# Editing a minibinder against a fungal pyrimidine 5'-nucleotidase

The target is a pyrimidine 5'-nucleotidase from Fungi incertae sedis.

Target sequence: MSSSQPQRVFFFDIDNCLYPKSTGIFKDMGKRIHAYFKRMGFPDEEATELHHRYYTEYGLAIRGLVKHHDVDPLAYDKEVDQGIPLQDYLKKDDDLRAMLSSMKDVRKWAFTNAYKVHGNRVLEALGVADQFEGMSFCDYEVKDFKCKPQEEFYHIVMKAAGVTDPSLCYFVDDSAVNIDMAKKLGWTAVHVVGDDIVEGKHGDFQIHSVKDLPSVLPQFWEKN

Starting binder sequence: SSSSSSERKARRLIDAAEEYYEARESGDSSGAYSDFAKRAQAILKEMSKSEKREFFSLLSDPDDDPAYDGLSSSQAESFQNFFWDFMMF

All structures here are computed, and every effect on binding is inferred from those models rather than measured.

## 1. Positions 33, 36 and 82

The first variant puts phenylalanine in place of the binder's Tyr33, and tyrosine in place of both Phe36 and Phe82. Predicted affinity is much lower, and the binder cannot be placed reliably. In the starting design, all three rings rest against target Ile197, with Tyr33 also reaching Val198 and Glu199. New hydroxyls may be hard to accommodate around a hydrophobic side chain, though the hydroxyl lost at 33 could also matter.

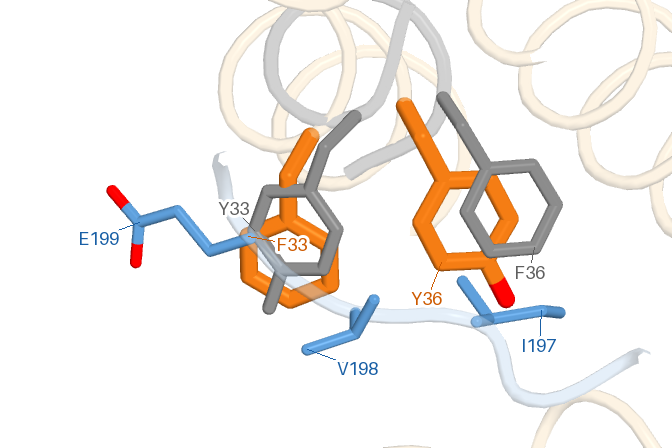
Phe33 and Tyr36 laid onto the earlier pose near target Ile197, Val198 and Glu199, with old side chains gray, new ones orange and target residues blue. In every panel, a dashed line is a polar contact in that particular model; a bond that most other predictions lack is treated as absent in the text.

## 2. Positions 20 and 24

With methionine in place of Tyr20 and valine in place of Arg24, predicted affinity falls sharply and no dependable complex emerges. These helix 1 residues grip a target loop: Tyr20 lies against Ile197 and hydrogen-bonds to the Val198 backbone, while Arg24 bonds to the backbone of Gly194 and Asp196. Neither replacement side chain is suited to making such bonds.

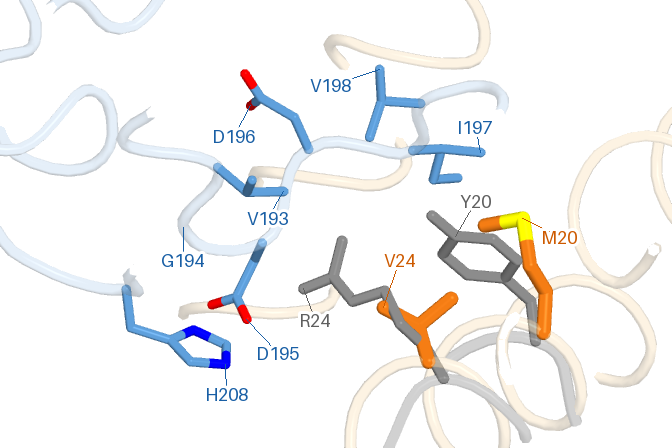
Met20 and Val24 laid onto the earlier pose beside target residues Val193 to Val198.

## 3. Positions 29, 33 and 77

Lysine in place of Ser29, leucine in place of Tyr33 and threonine in place of Glu77 give a much lower predicted affinity, with the pose left uncertain. Ser29 only grazes the target around Lys201, as Glu77 does around Lys21. Tyr33 has the substantial contact, so losing its broad ring is my first suspect, although a lysine near target Lys201 could also be unfavorable.

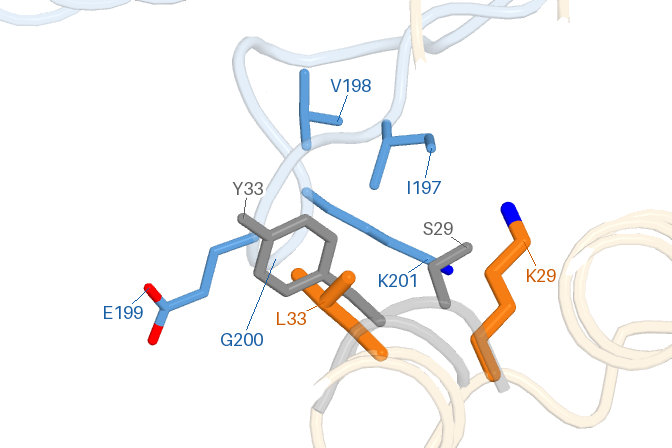
Leu33 and Lys29 beside target residues Ile197 to Lys201.

## 4. Positions 83 and 87

Helix 4 takes methionine in place of Phe83 and leucine in place of Met87. Predicted affinity is higher, and this variant becomes the running best. Neither position touches the target consistently before or after, so contacts do not explain the gain. A change in the binder's own packing is one possibility.

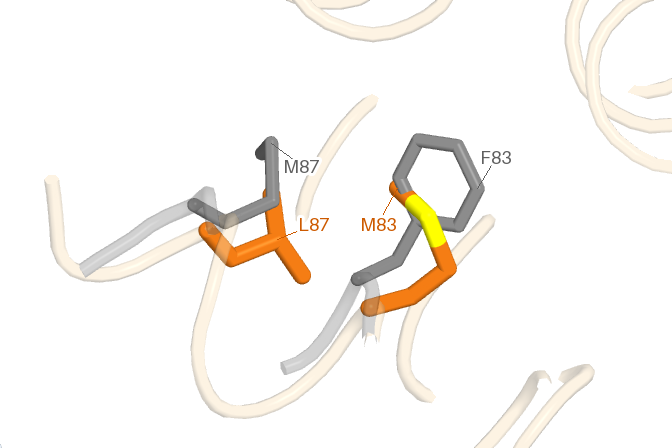
Met83 and Leu87, with no target residue close enough to draw.

## 5. Positions 12 and 46

Glutamate in place of Arg12 and alanine in place of Glu46 leave predicted affinity about the same. Both sites, in helices 1 and 2, lack steady target contact with either side chain. The running best stands.

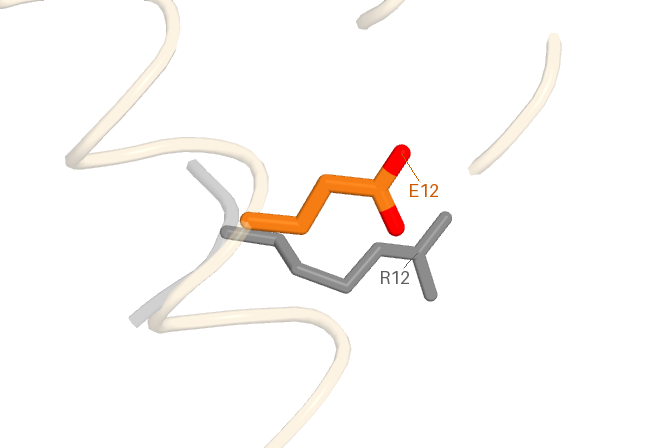
Glu12, with no target residue within drawing range.

## 6. Positions 21 and 36

This variant carries histidine in place of Tyr21 and tyrosine in place of Phe36. Its predicted affinity is far lower, and its placement is unreliable. Binder Tyr21 had leaned on target Asp195 and hydrogen-bonded to its backbone, which the shorter histidine may not manage. Tyr36 also appeared in the first variant, again adding a hydroxyl near target Ile197, but neither variant isolates its effect.

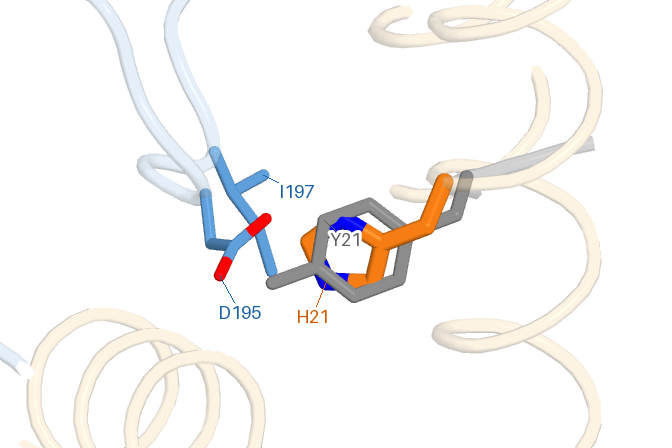
His21 beside target Asp195 and Ile197.

## 7. Positions 21 and 74

Aspartate in place of Tyr21, together with glycine in place of Ser74, lowers predicted affinity steeply and leaves the binding mode unresolved. Both original residues hydrogen-bond to target Asp195. Glycine gives up the serine hydroxyl, while aspartate replaces a ring with a negative charge that probably repels Asp195.

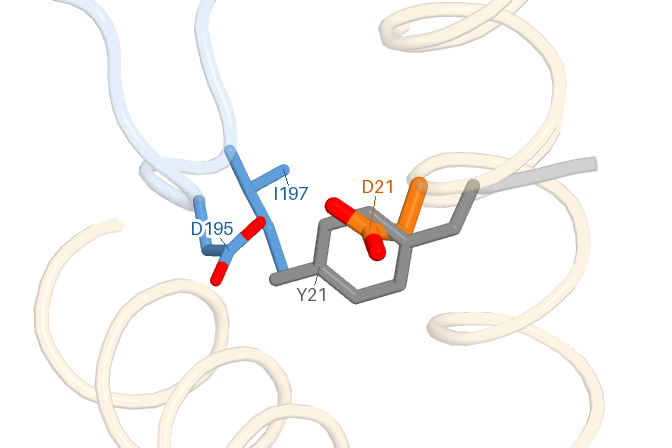
Asp21 laid onto the earlier pose near target Asp195 and Ile197.

## 8. Positions 21, 57 and 77

Next come phenylalanine in place of Tyr21, aspartate in place of Ser57 and methionine in place of Glu77. Predicted affinity is much lower, with no trustworthy pose. Phenylalanine cannot make Tyr21's bond to the target Asp195 backbone. Ser57, in helix 3, had no steady contact, and Glu77 only brushed target Lys21, Ser22 and Lys27. The loss cannot be assigned to any one edit.

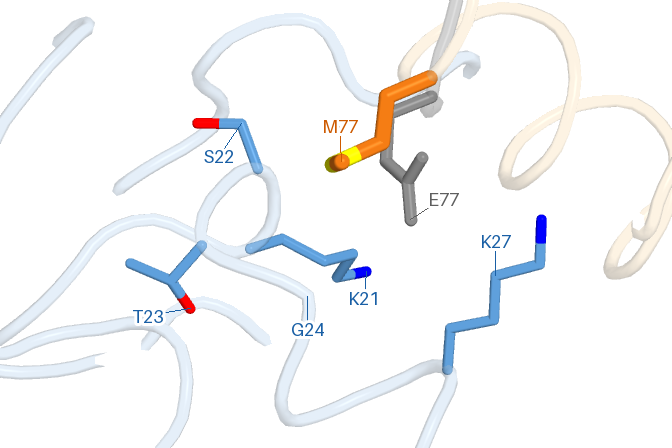
Met77 laid onto the earlier pose near target Lys21, Ser22 and Lys27.

## 9. Positions 20 and 24

With histidine in place of Tyr20 and glutamate in place of Arg24, predicted affinity drops a long way and the model settles on no clear arrangement. Histidine offers target Ile197 less hydrophobic surface. Glutamate cannot donate arginine's hydrogen bonds to the loop backbone, and it brings negative charge toward target Asp195 and Asp196.

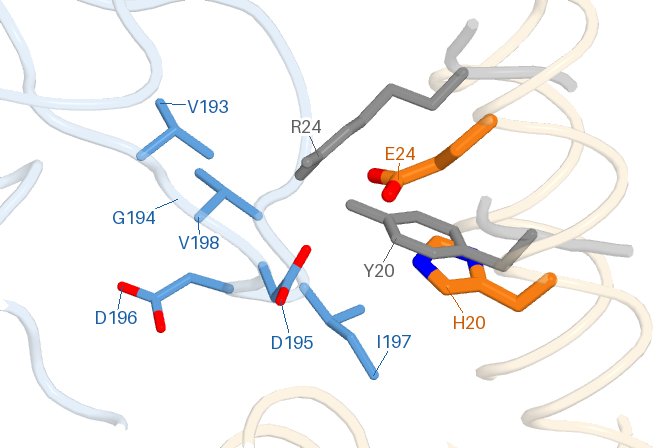
His20 and Glu24 beside target residues Val193 to Val198.

## 10. Positions 74, 75 and 80

Helix 4 receives threonine in place of Ser74, arginine in place of Gln75 and alanine in place of Gln80. The result is a far lower predicted affinity and a doubtful pose. Ser74 had hydrogen-bonded to target Asp195, Gln75 had rested against it, and Gln80 had bonded to target Lys27. Arginine's charge ought to suit an aspartate, but the added bulk at 74 and 75, or the lost Lys27 bond, may outweigh that.

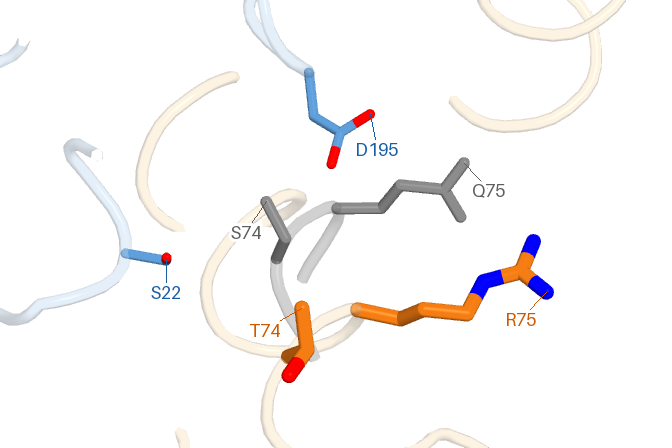
Thr74 and Arg75 laid onto the earlier pose near target Asp195 and Ser22.

## 11. Positions 59 and 61

Phenylalanine in place of Leu59 and asparagine in place of Asp61 produce essentially no change in predicted affinity. Position 59 still has no steady target contact, and Asn61, in a binder loop, only skims target Lys27. Neither edit is kept.

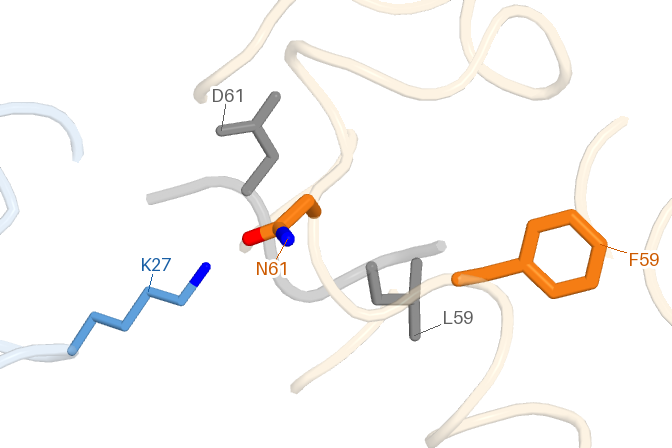
Phe59 and Asn61 with target Lys27.

## 12. Positions 78, 85 and 88

Predicted affinity is lower with asparagine in place of Ser78, serine in place of Asp85 and leucine in place of Met88. Asn78 touches target Asp195 and Asp196 but lacks serine's bond to the Asp195 backbone. Leu88 lies against target His52, whereas methionine reached Thr48 and Glu49. Position 85 stays in marginal contact with His52. Crowding at 78 or the shorter reach at 88 could be responsible.

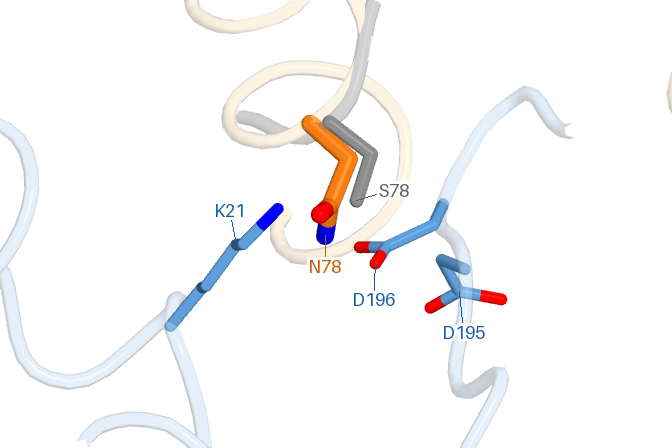
Asn78 near target Lys21, Asp195 and Asp196.

## 13. Positions 53 and 77

Phenylalanine in place of Arg53 and methionine in place of Glu77 raise predicted affinity, making this the running best. Arg53 had no steady contact, whereas Phe53 lies across target Asp44, Glu45 and Thr48. Met77 turns a glancing contact into packing against target Ser22, Gly24, Phe26 and Lys27.

Elsewhere, binder Lys49 gains a salt bridge to target Glu49 and binder Asn81 meets target Lys21, while Tyr20 loses its backbone bond. The broader contact plausibly explains the gain, though the two edits cannot be separated. Met77 was also in variant 8, so it is evidently not harmful in every setting.

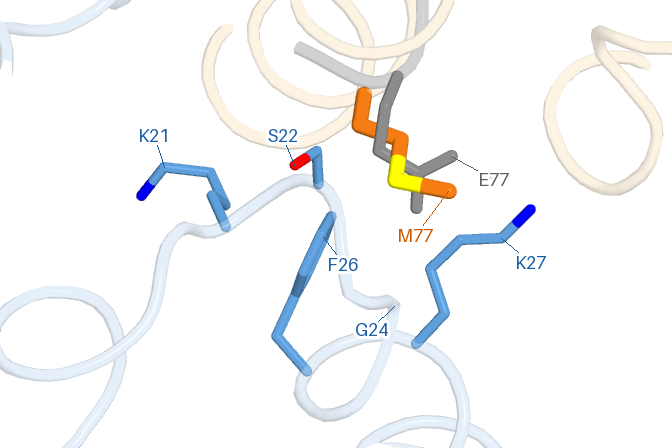
Met77 among target Lys21, Ser22, Gly24, Phe26 and Lys27.

## 14. Positions 20 and 53

With arginine in place of Tyr20 and glutamate in place of Phe53, predicted affinity is much lower and the binder has no well-defined placement. Each edit trades an aromatic ring for a charge. Arginine is a poor partner for target Ile197, and glutamate would probably be repelled by target Asp44 and Glu45.

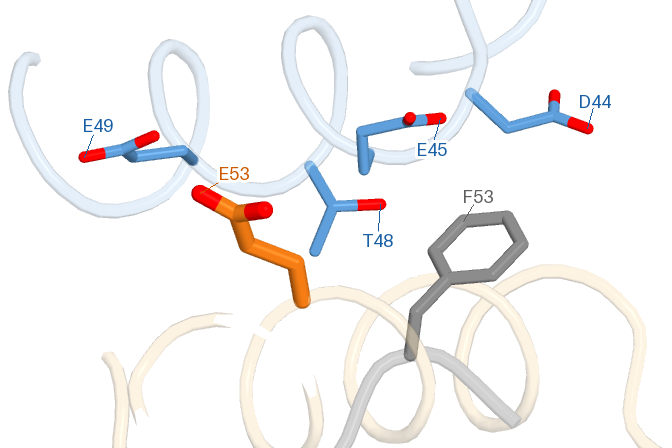
Glu53 near target Asp44, Glu45, Thr48 and Glu49.

## 15. Positions 21, 36 and 78

This variant has phenylalanine in place of Tyr21, leucine in place of Phe36 and glycine in place of Ser78. Predicted affinity is higher, and it takes over as the running best. Phe21 loses the backbone bond but still lies against target Asp195 and Ile197, and Leu36 keeps its Ile197 contact. Gly78 gives up serine's hydrogen bond, by now to Asp196, and only grazes the loop.

Meanwhile, binder Tyr20 regains its bond to the Val198 backbone, Arg24 forms a salt bridge with Asp195, and Ser74 rests against that aspartate. Met77 loses contact with target Gly24 and Phe26, and Lys49 packs less against Glu49. Smaller side chains may let the loop seat better. Tyr21's hydroxyl is dispensable here, so the loss in variant 8 may reflect Asp57 or the different surrounding residues.

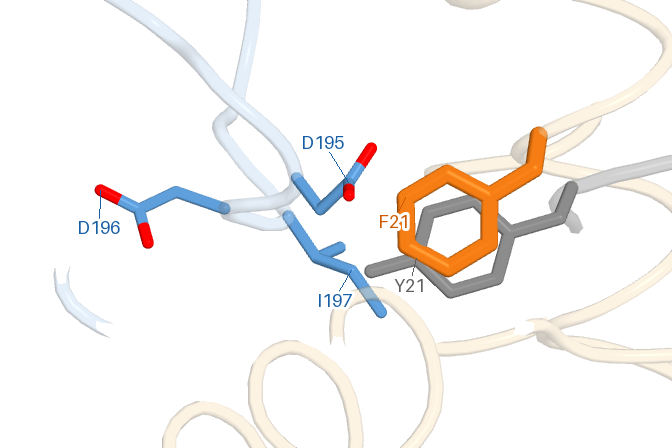
Phe21 beside target Asp195, Asp196 and Ile197.

## 16. Positions 5 and 38

Glutamate in place of Ser5 and alanine in place of Lys38 leave predicted affinity roughly unchanged. Neither site engages the target steadily before or after, and the edits are not carried forward.

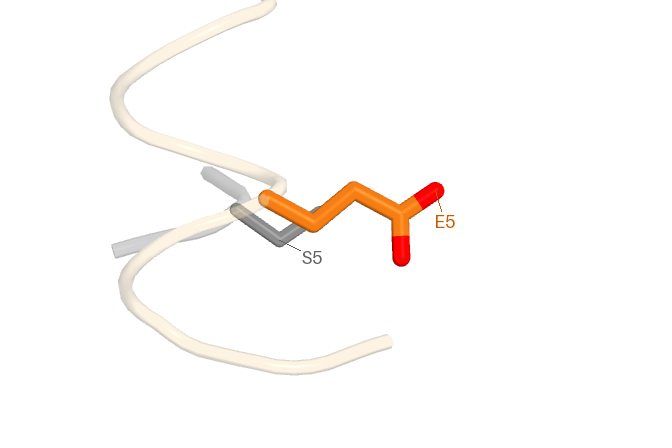
Glu5, with no target residue near enough to show.

## 17. Positions 42 and 62

With glutamate in place of Ala42 and threonine in place of Pro62, predicted affinity holds about level. These helix 2 and loop positions remain without steady target contact, and the running best stays.

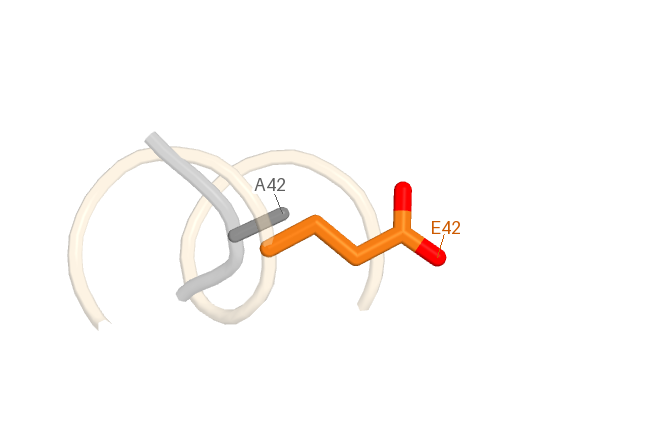
Glu42, with no target residue close enough to appear.

## What the predictions favor

The best design overall is variant 15, with a confidently modelled interface and a much higher predicted affinity than the start. It carries Phe21, Leu36, Phe53, Met77, Gly78, Met83 and Leu87.

Final binder sequence: SSSSSSERKARRLIDAAEEYFEARESGDSSGAYSDLAKRAQAILKEMSKSEKFEFFSLLSDPDDDPAYDGLSSSQAMGFQNFMWDFLMF

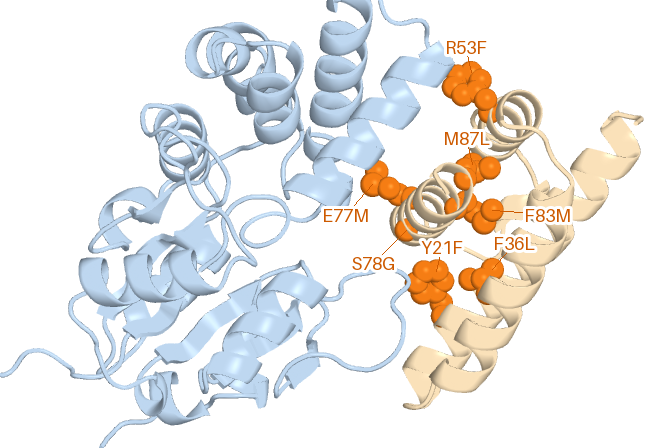
The final complex, with the target pale blue, the binder pale orange and side chains that differ from the start as orange spheres.

The predictions chiefly favor a close fit around the target loop from Gly194 to Glu199. Its Ile197 wants hydrophobic company, supplied by binder Tyr20, Phe21, Tyr33, Leu36, Phe79 and Phe82. Its backbone and Asp195 want hydrogen-bond donors and a positive charge, supplied by Tyr20, Arg24 and Ser74, with Gln75 alongside. Position 21 does well with a six-membered aromatic ring, and 78 with a very small residue.

The target's helices provide further support. Binder Met77 meets Lys21, Asn81 meets Phe26, Trp84 meets Thr48, Met88 and Phe89 meet His52, and Lys49 pairs with Glu49. Phe53 arrived with a predicted gain but is not among the final design's main contacts.

Since edits always came in groups, the cautions are inferences. The models argue against replacing Tyr20, Arg24 or Tyr33, adding hydroxyls at 36 and 82, enlarging the residues around target Asp195, and placing acidic side chains at 21, 24 or 53, where they would face the target's own.